# Editing an antibody against a PaaI family thioesterase

Our target is a PaaI family thioesterase from Actinomycetes.

Target sequence: MTGTTSKVEQSLGPYVEHLGLQFEQVSPDRVIAGWSVRGDLLQPHGILHGGVHCAVVESVASVAADCWLGDRGMVVGVSNATDFFLPATAANGRLTSTALPVHRGATHQVWVVETVDAVGSLVARGQVRLQNLR

Starting Fv, heavy (HC) and light (LC) chains each numbered sequentially: VH: EVQLVQSGAEVKKPGESLKISCKGSGYTVTFREAHWVRQAPGQRLEWMGSIATESSIPAYNQKFKDRFVFSLDTSVSTAYLQISSLKAEDTAVYYCAREDEDLREYWGQGTTVTVSS VL: DIQMTQSPSSVSASVGDRVTITCSASQGKYVSINWYQQKPGKAPKLLIYHDDKLASGVPSRFSGSGSGTDFTLTISSLQPEDFATYYCQYVFYEPLTFGGGTKLEIK

This is the structural model for those sequences.
């Protein structure tokens, strides 16, 4: 099944490519992506910029919503609320962001994305509301 | 030189269980996922699902969400498929397949499973 | 789940012939496919990935083309070792569904 997740990664454009997301599962009911803290993602005090968490949450939720919607339309994010629970550095190892559905309706979707570190500690959690467009 | 070697053929009765192993070699190869593919006699290939190397989180095709369990032992580069409560319809060849970081794809030789009364 | 319909289900051809096999997706959005060759009693072998990219070690007589819902595997000059069954596989969002296969037989 060579290139399945790399095809998804390539479809998301240069900003998401810069985030370094590596998709592990992309299905209508769950999306899982791994990524790592790098120097160019840090805020001035040497921990991961909170905005990077928001961007990852947005990207993973958008892939999930898009996968579920399929041919029925396009999705756009309209709200992103992300909480940061633990500072993250390269010492946290690989981060895993998992999207699960809260609501998937005719006109709107809500997805929750949780980011955990290599030992399973919750680092960030976001909720994204997306609008389905025809 | 990278090879995936699957465990040998199995002959089972309905209601029994089995566990198929798929062992990788090549110490410098990093596999991304392990995929399981079934082929019943004379039938098409069926994608059963996958398990991610990094997280060990399995994904199942809905058809195979019950009775089938994927697992990994990364310390010995081995993926496992466990089938419980075997049925005659589980008679098939079961393949493992893995992708490396360079988009090379490796297949095991297949494990023939026969379930008969 | 996306369905992949292959045609023809079988084809008879002679060495040196140009052969085309098609694969159609049940939806037009977010479609990418791989092509596989399988000989009797053997595991499948990847030929083409991402619609049209040749896998490592695969002869250049194999090519993939197509977009949207319709995809084609072409063998430009059939060789004796090419008699096999060919499968397409949907490879974008899970589940990664295989087509029904096309058996290529010697005429």
């Amino acid at each position: 099944m060579t290139g399945t997740t790399s095809k998804v990664e390539q479809s998301l454009g240069p900003y998401v490519e810069h985030l370094g997301l590596q998709f592990e599962q992309v299905s209508p009911d769950r999306v899982i992506a791994g990524w790592s803290v790098r120097g160019d993602l840090l805020q001035p005090h040497g921990i991961l910029h909170g905005g990077v968490h928001c961007a990852v949450v947005e990207s993973v939720a958008s892939v999930a919503a898009d996968c579920w919607l399929g041919d029925r339309g396009m999705v756009v994010g309209v709200s992103n609320a992300t909480d940061f629970f633990l500072p993250a550095t390269a010492a946290n190892g690989r981060l895993t962001s998992t999207a699960l559905p809260v609501h998937r309706g005719a006109t709107h979707q809500v997805w929750v994305v949780e980011t955990v570190d290599a030992v399973g500690s919750l680092v960030a959690r976001g909720q994204v509301r997306l609008q389905n467009l025809r | 030189e990278v090879q995936l070697v699957q465990s040998g053929a199995e002959v089972k009765k309905p209601g029994e269980s089995l566990k198929i192993s798929c062992k990788g070699s090549g110490y410098t190869v990093t596999f991304r996922e392990a995929h399981w593919v079934r082929q019943a006699p004379g039938q098409r290939l069926e994608w059963m699902g996958s398990i991610a190397t990094e997280s060990s989180i399995p994904a199942y095709n809905q058809k195979f969400k019950d009775r089938f369990v994927f697992s990994l032992d990364t310390s010995v580069s081995t993926a496992y498929l466990q089938i419980s409560s075997l049925k005659a319809e589980d008679t098939a060849v079961y393949y493992c397949a893995r992708e490396d970081e360079d988009l090379r794809e490796y297949w095991g030789q297949g494990t023939t499973v026969t379930v008969s009364s | 789940d996306i369905q992949m319909t292959q045609s023809p289900s079988s084809v008879s051809a002679s060495v040196g012939d140009r052969v085309t096999i098609t694969c159609s997706a049940s939806q037009g959005k977010y479609v990418s496919i791989n092509w596989y060759q399988q000989k009797p009693g053997k595991a499948p072998k990847l030929l083409i990935y991402h619609d049209d990219k040749l896998a490592s070690g695969v002869p250049s007589r194999f090519s993939g083309s197509g977009s949207g819902t319709d995809f084609t595997l072409t063998i430009s000059s059939l060789q004796p070792e090419d008699f096999a069954t060919y499968y397409c596989q949907y490879v974008f969002y899970e589940p990664l569904t295989f087509g029904g296969g096309t058996k290529l037989e010697i005429k």

Every structure and binding outcome here is computed, and none has been tested experimentally.

## Round 1

The predicted affinity of HC p.Ala59Gly + HC p.Glu105Asp comes out ahead of the starting design, so this becomes our template, the best design so far. In CDR-H3, the shorter acid keeps its hydrogen bonding to target Thr2 and reaches the backbone of target Met1. In CDR-H2, glycine gives up most of the packing against target Gln25. We cannot credit either edit alone.

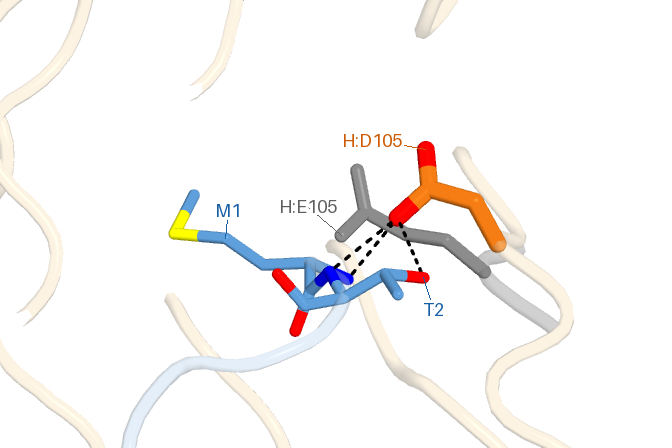
HC p.Glu105Asp beside target Met1 and Thr2, with the old side chain gray, the new one orange and target residues blue. Only one of the repeated predictions is pictured each time, with dashes for its possible hydrogen bonds; some don't hold up in repeat predictions, and the text doesn't count them.

## Round 2

With HC p.Arg32Ser + LC p.Lys29Tyr in place, the binder is predicted to underperform the template badly. HC Arg32, in CDR-H1, had a salt bridge to target Glu9 and a hydrogen bond to Thr5; serine makes neither. In CDR-L1, tyrosine still rests against target Asp71 but loses the hydrogen bonds to that loop. Either loss could matter.

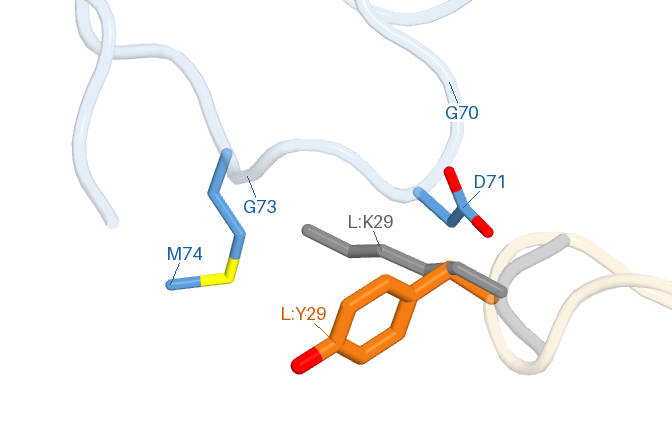
LC p.Lys29Tyr with target Gly70, Asp71, Gly73 and Met74.

## Round 3

Predicted binding after LC p.Ser32Gln is much weaker. Both side chains pack against target Lys7, so the local contact explains little. But HC Ala97 and HC Arg98 lose contact with target Met1, suggesting that the longer glutamine disturbs the fit nearby.

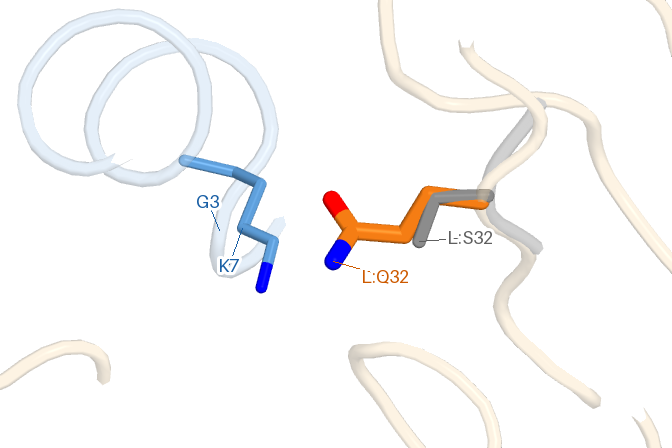
LC p.Ser32Gln with target Gly3 and Lys7.

## Round 4

Now take HC p.Ile57Val + HC p.Asp105Glu: the modelled hold is neither tighter nor looser, and the template stays. Valine keeps the contact with target Ile32 and adds Arg30, while the restored glutamate still hydrogen-bonds to target Thr2. Either acid seems workable, though the two edits could offset each other.

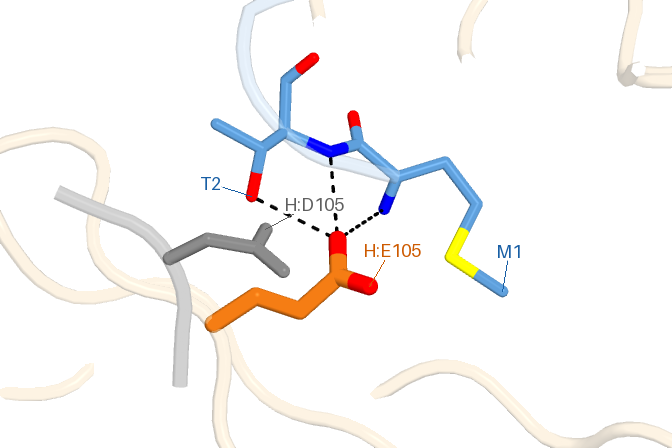
HC p.Asp105Glu with target Met1 and Thr2.

## Round 5

The computed affinity of HC p.Glu54Ser + HC p.Gly59Ala falls behind the template's. Serine gains a hydrogen bond to target Glu24, and alanine packs against Gln25 again. Notice that extra local contacts need not help. We also remove a negative charge beside target Arg94, and HC Arg98 loses its backbone bond to target Met1, which may outweigh them.

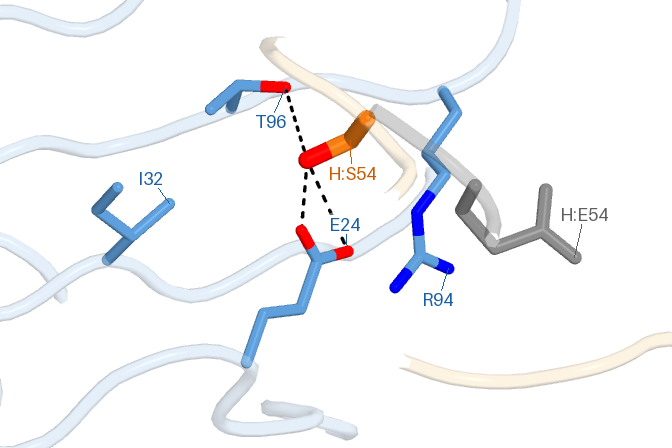
HC p.Glu54Ser with target Glu24, Ile32, Arg94 and Thr96.

## Round 6

With HC p.Glu33His + HC p.Leu103Glu, the binder is predicted to outperform the template, and we carry both forward. Histidine trades a hydrogen bond to target Thr5 for packing there and on Glu24, whose backbone it also bonds. Removing an acid near that glutamate may ease repulsion. HC Glu103 keeps the leucine's contacts with target Thr2 and adds a hydrogen bond to Ser6. Either edit may contribute.

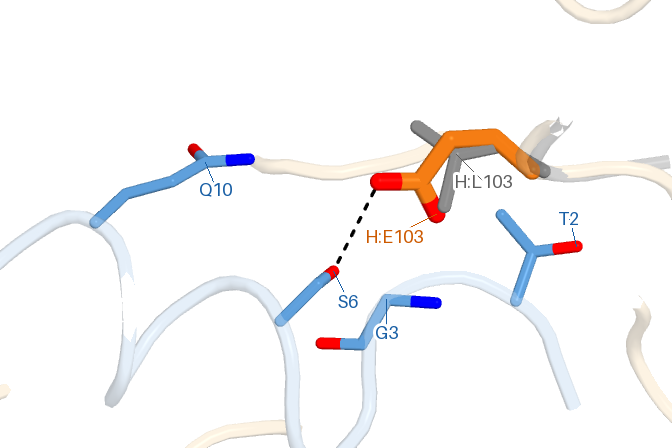
HC p.Leu103Glu with target Thr2, Gly3, Ser6 and Gln10.

## Round 7

Modelled binding after LC p.Asn34Ser is about the same, so we keep asparagine. The shorter serine loses the hydrogen bond to the backbone of target Thr2. New bonds, from LC Tyr36 to target Met1 and LC His50 to target Ser6, may compensate.

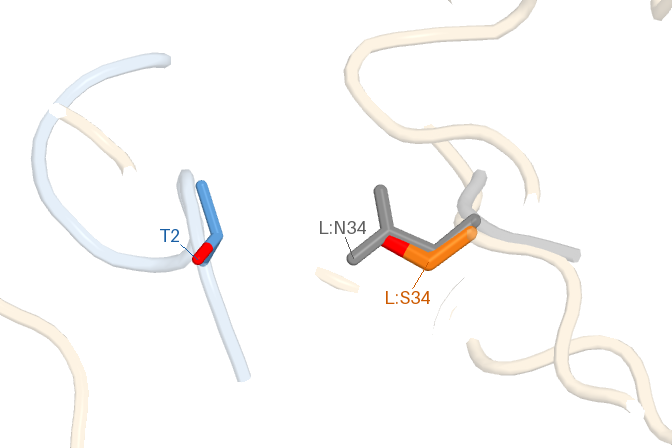
LC p.Asn34Ser with target Thr2.

## Round 8

Next comes HC p.Asp105Arg + LC p.Lys29Arg, and the predicted hold is looser. LC Arg29 keeps the salt bridge that lysine now makes with target Asp66, but loses the bonds to Gly70 and Gly73. HC Arg105 abandons target Met1 and Thr2, and the binder shifts position. A long, positive side chain plausibly suits the target's amino terminus poorly, though both edits cost contacts.

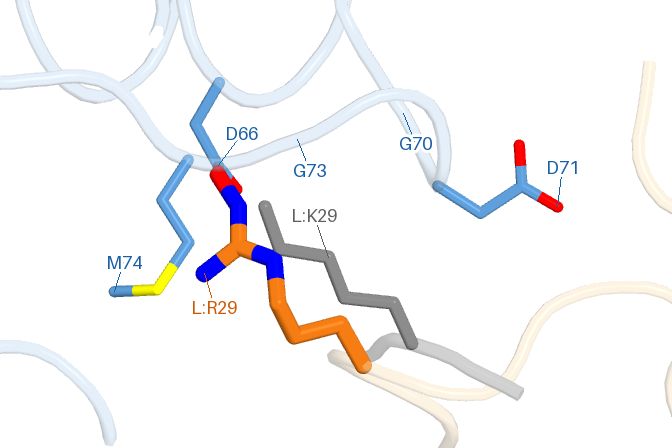
LC p.Lys29Arg with target Asp66, Gly70, Asp71, Gly73 and Met74.

## Round 9

The predicted affinity of LC p.Ser32Asp comes out about even, leaving the template unchanged. Aspartate packs against target Lys7 as serine did, without forming a salt bridge. Remember glutamine at this position: aspartate may be tolerated because it is shorter, or because its charge suits the lysine.

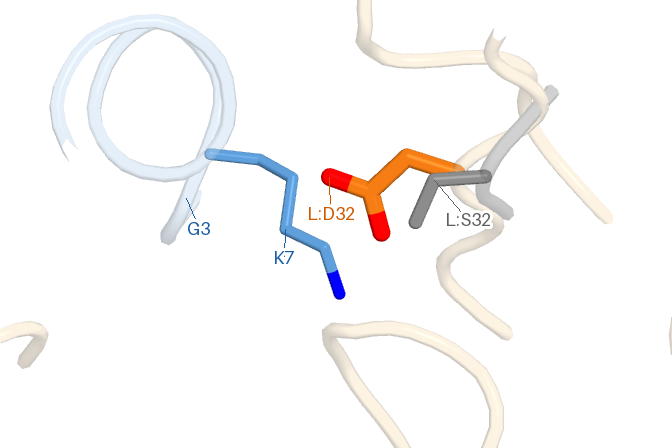
LC p.Ser32Asp with target Gly3 and Lys7.

## Round 10

With HC p.Gly59Val + HC p.Glu101Thr, the binder is expected to fall far short of the template. Valine adds packing on target Gln25, while threonine loses the glutamate's faint contact with Gln22. More telling, perhaps, CDR-H3 loses hydrogen bonds to target Thr2. Either edit might have unsettled the fit.

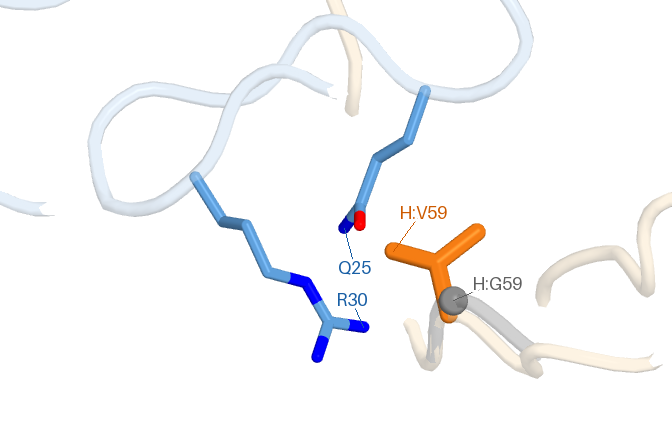
HC p.Gly59Val with target Gln25 and Arg30.

## Round 11

Computed binding after HC p.Arg104His is essentially unchanged, and we keep arginine. Both residues hydrogen-bond to target Thr2 through their own backbone, which probably explains why the side chain matters little.

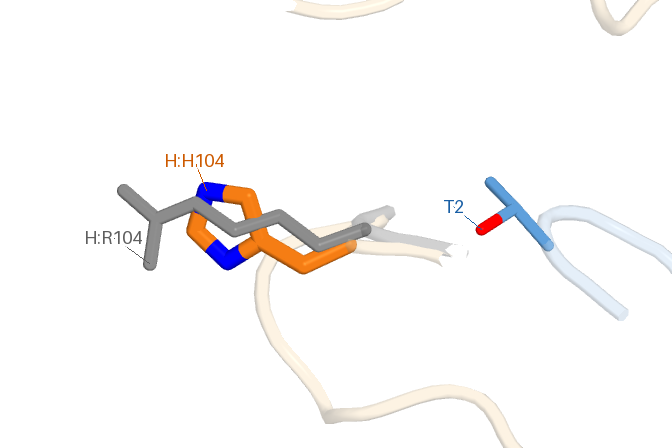
HC p.Arg104His with target Thr2.

## Round 12

Consider HC p.Ile57His + LC p.Tyr49Ser: the modelled grip loosens. Histidine still meets target Ile32, though it is a more polar partner for that greasy side chain. Serine, in the framework, hardly reaches target Thr2, where the tyrosine used to pack. Both are plausible costs.

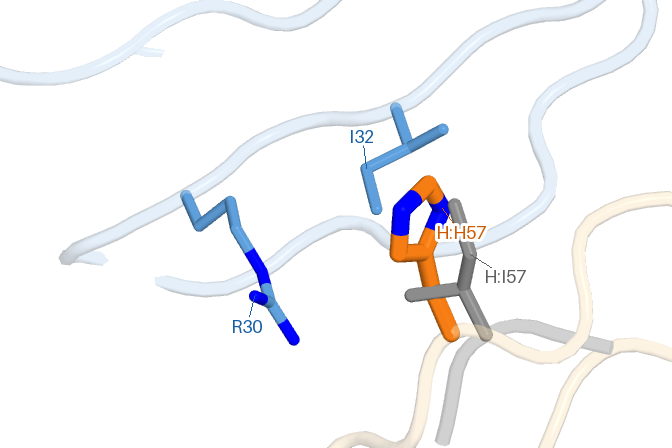
HC p.Ile57His with target Arg30 and Ile32.

## Round 13

The predicted affinity of HC p.Arg32Ser + HC p.Asp105Asn lands far behind the template's. Serine again forfeits the salt bridge to target Glu9, along with bonds to Thr5 and Phe23. Asparagine, though aspartate's size, only grazes target Met1 and Thr2, hinting that charge matters there. We cannot divide the cost between the edits.

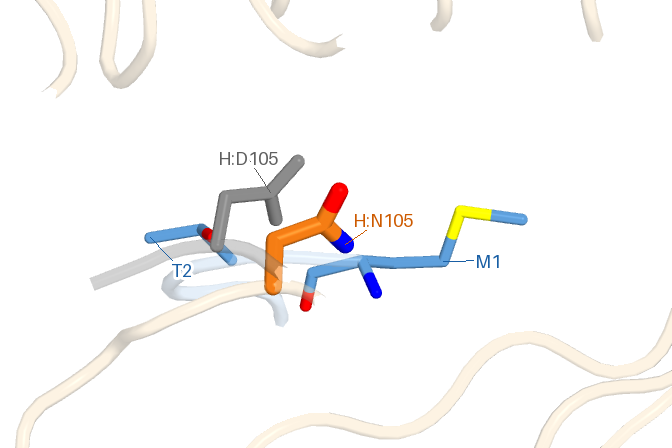
HC p.Asp105Asn with target Met1 and Thr2.

## Round 14

With HC p.Ala52Tyr, the binder is predicted to beat the template and replaces it. Like alanine, tyrosine packs against target Glu24, but its ring presumably covers more of that strand. LC Glu94 also gains a hydrogen bond to target Gln25, while HC Arg32 loses its bond to target Thr5.

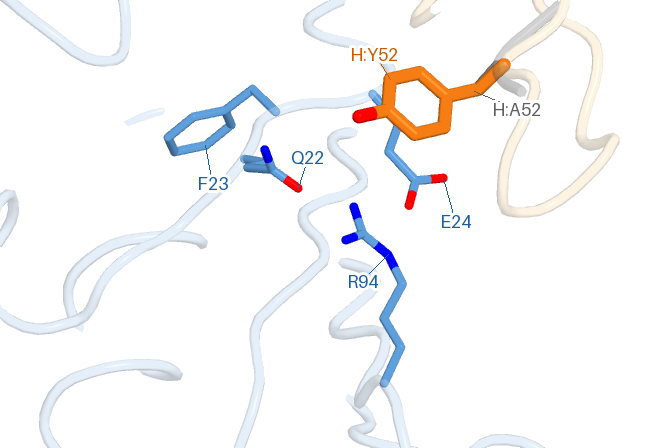
HC p.Ala52Tyr with target Gln22, Phe23, Glu24 and Arg94.

## Round 15

Predicted binding after HC p.Tyr52Arg + LC p.His50Asn is weaker. Arginine still packs on target Glu24 and bonds to the Phe23 backbone, but brings positive charge close to target Arg94. HC Arg32 also loses its salt bridge. In CDR-L2, asparagine keeps target Gly3 and Lys7 but lets go of Ser6. Repulsion is one possible cause among these changes.

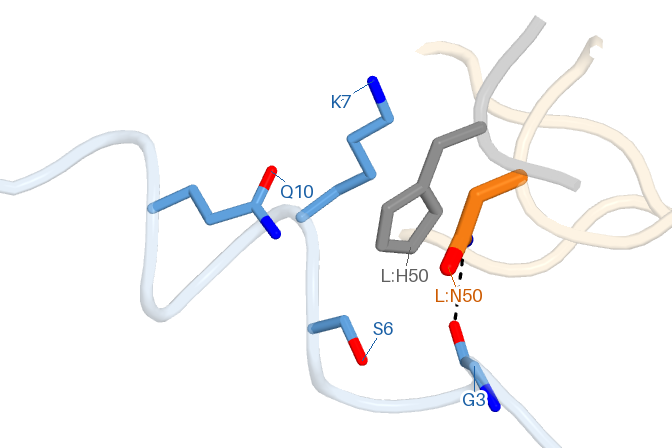
LC p.His50Asn with target Gly3, Ser6, Lys7 and Gln10.

## What this target wants

Our best design comes from round 14, carrying HC p.Glu33His + HC p.Ala52Tyr + HC p.Ala59Gly + HC p.Leu103Glu + HC p.Asp105 in place of the original glutamate. Its modelled interface is confident, and its predicted binding is far better than at the start.

Final sequence: VH: EVQLVQSGAEVKKPGESLKISCKGSGYTVTFRHAHWVRQAPGQRLEWMGSIYTESSIPGYNQKFKDRFVFSLDTSVSTAYLQISSLKAEDTAVYYCAREDEDERDYWGQGTTVTVSS VL: DIQMTQSPSSVSASVGDRVTITCSASQGKYVSINWYQQKPGKAPKLLIYHDDKLASGVPSRFSGSGSGTDFTLTISSLQPEDFATYYCQYVFYEPLTFGGGTKLEIK

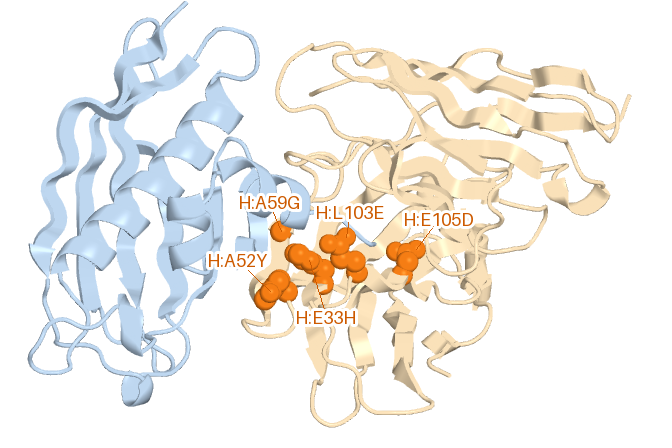
The final complex, with the target pale blue, the binder pale orange and side chains that differ from the start as orange spheres.

So what do the predictions favor? First, enclose the target's amino terminus. HC Val37, HC Trp47, HC Trp107 and LC Phe98 give target Met1 a hydrophobic pocket. Target Thr2 takes packing from LC Tyr49 and hydrogen bonds from CDR-H3, where an acid is favored at HC 105.

Second, complement the following helix, with HC Arg32 opposite target Glu9 and a short side chain at LC 32 beside target Lys7. Keep LC Lys29 for the target loop around Asp71.

Third, cover the strand around target Glu24. Tyrosine at HC 52 is the only gain we can assign to a single edit. Histidine at HC 33 and glycine at HC 59, like glutamate at HC 103, arrived in favorable pairs. Keep HC 57 aliphatic against target Ile32.

The predictions argue against glutamine at LC 32. More tentatively, since these edits came in pairs, they argue against shrinking HC Arg32 or LC Tyr49, enlarging HC Gly59, losing the acid at HC 105, or placing positive charge beside target Arg94.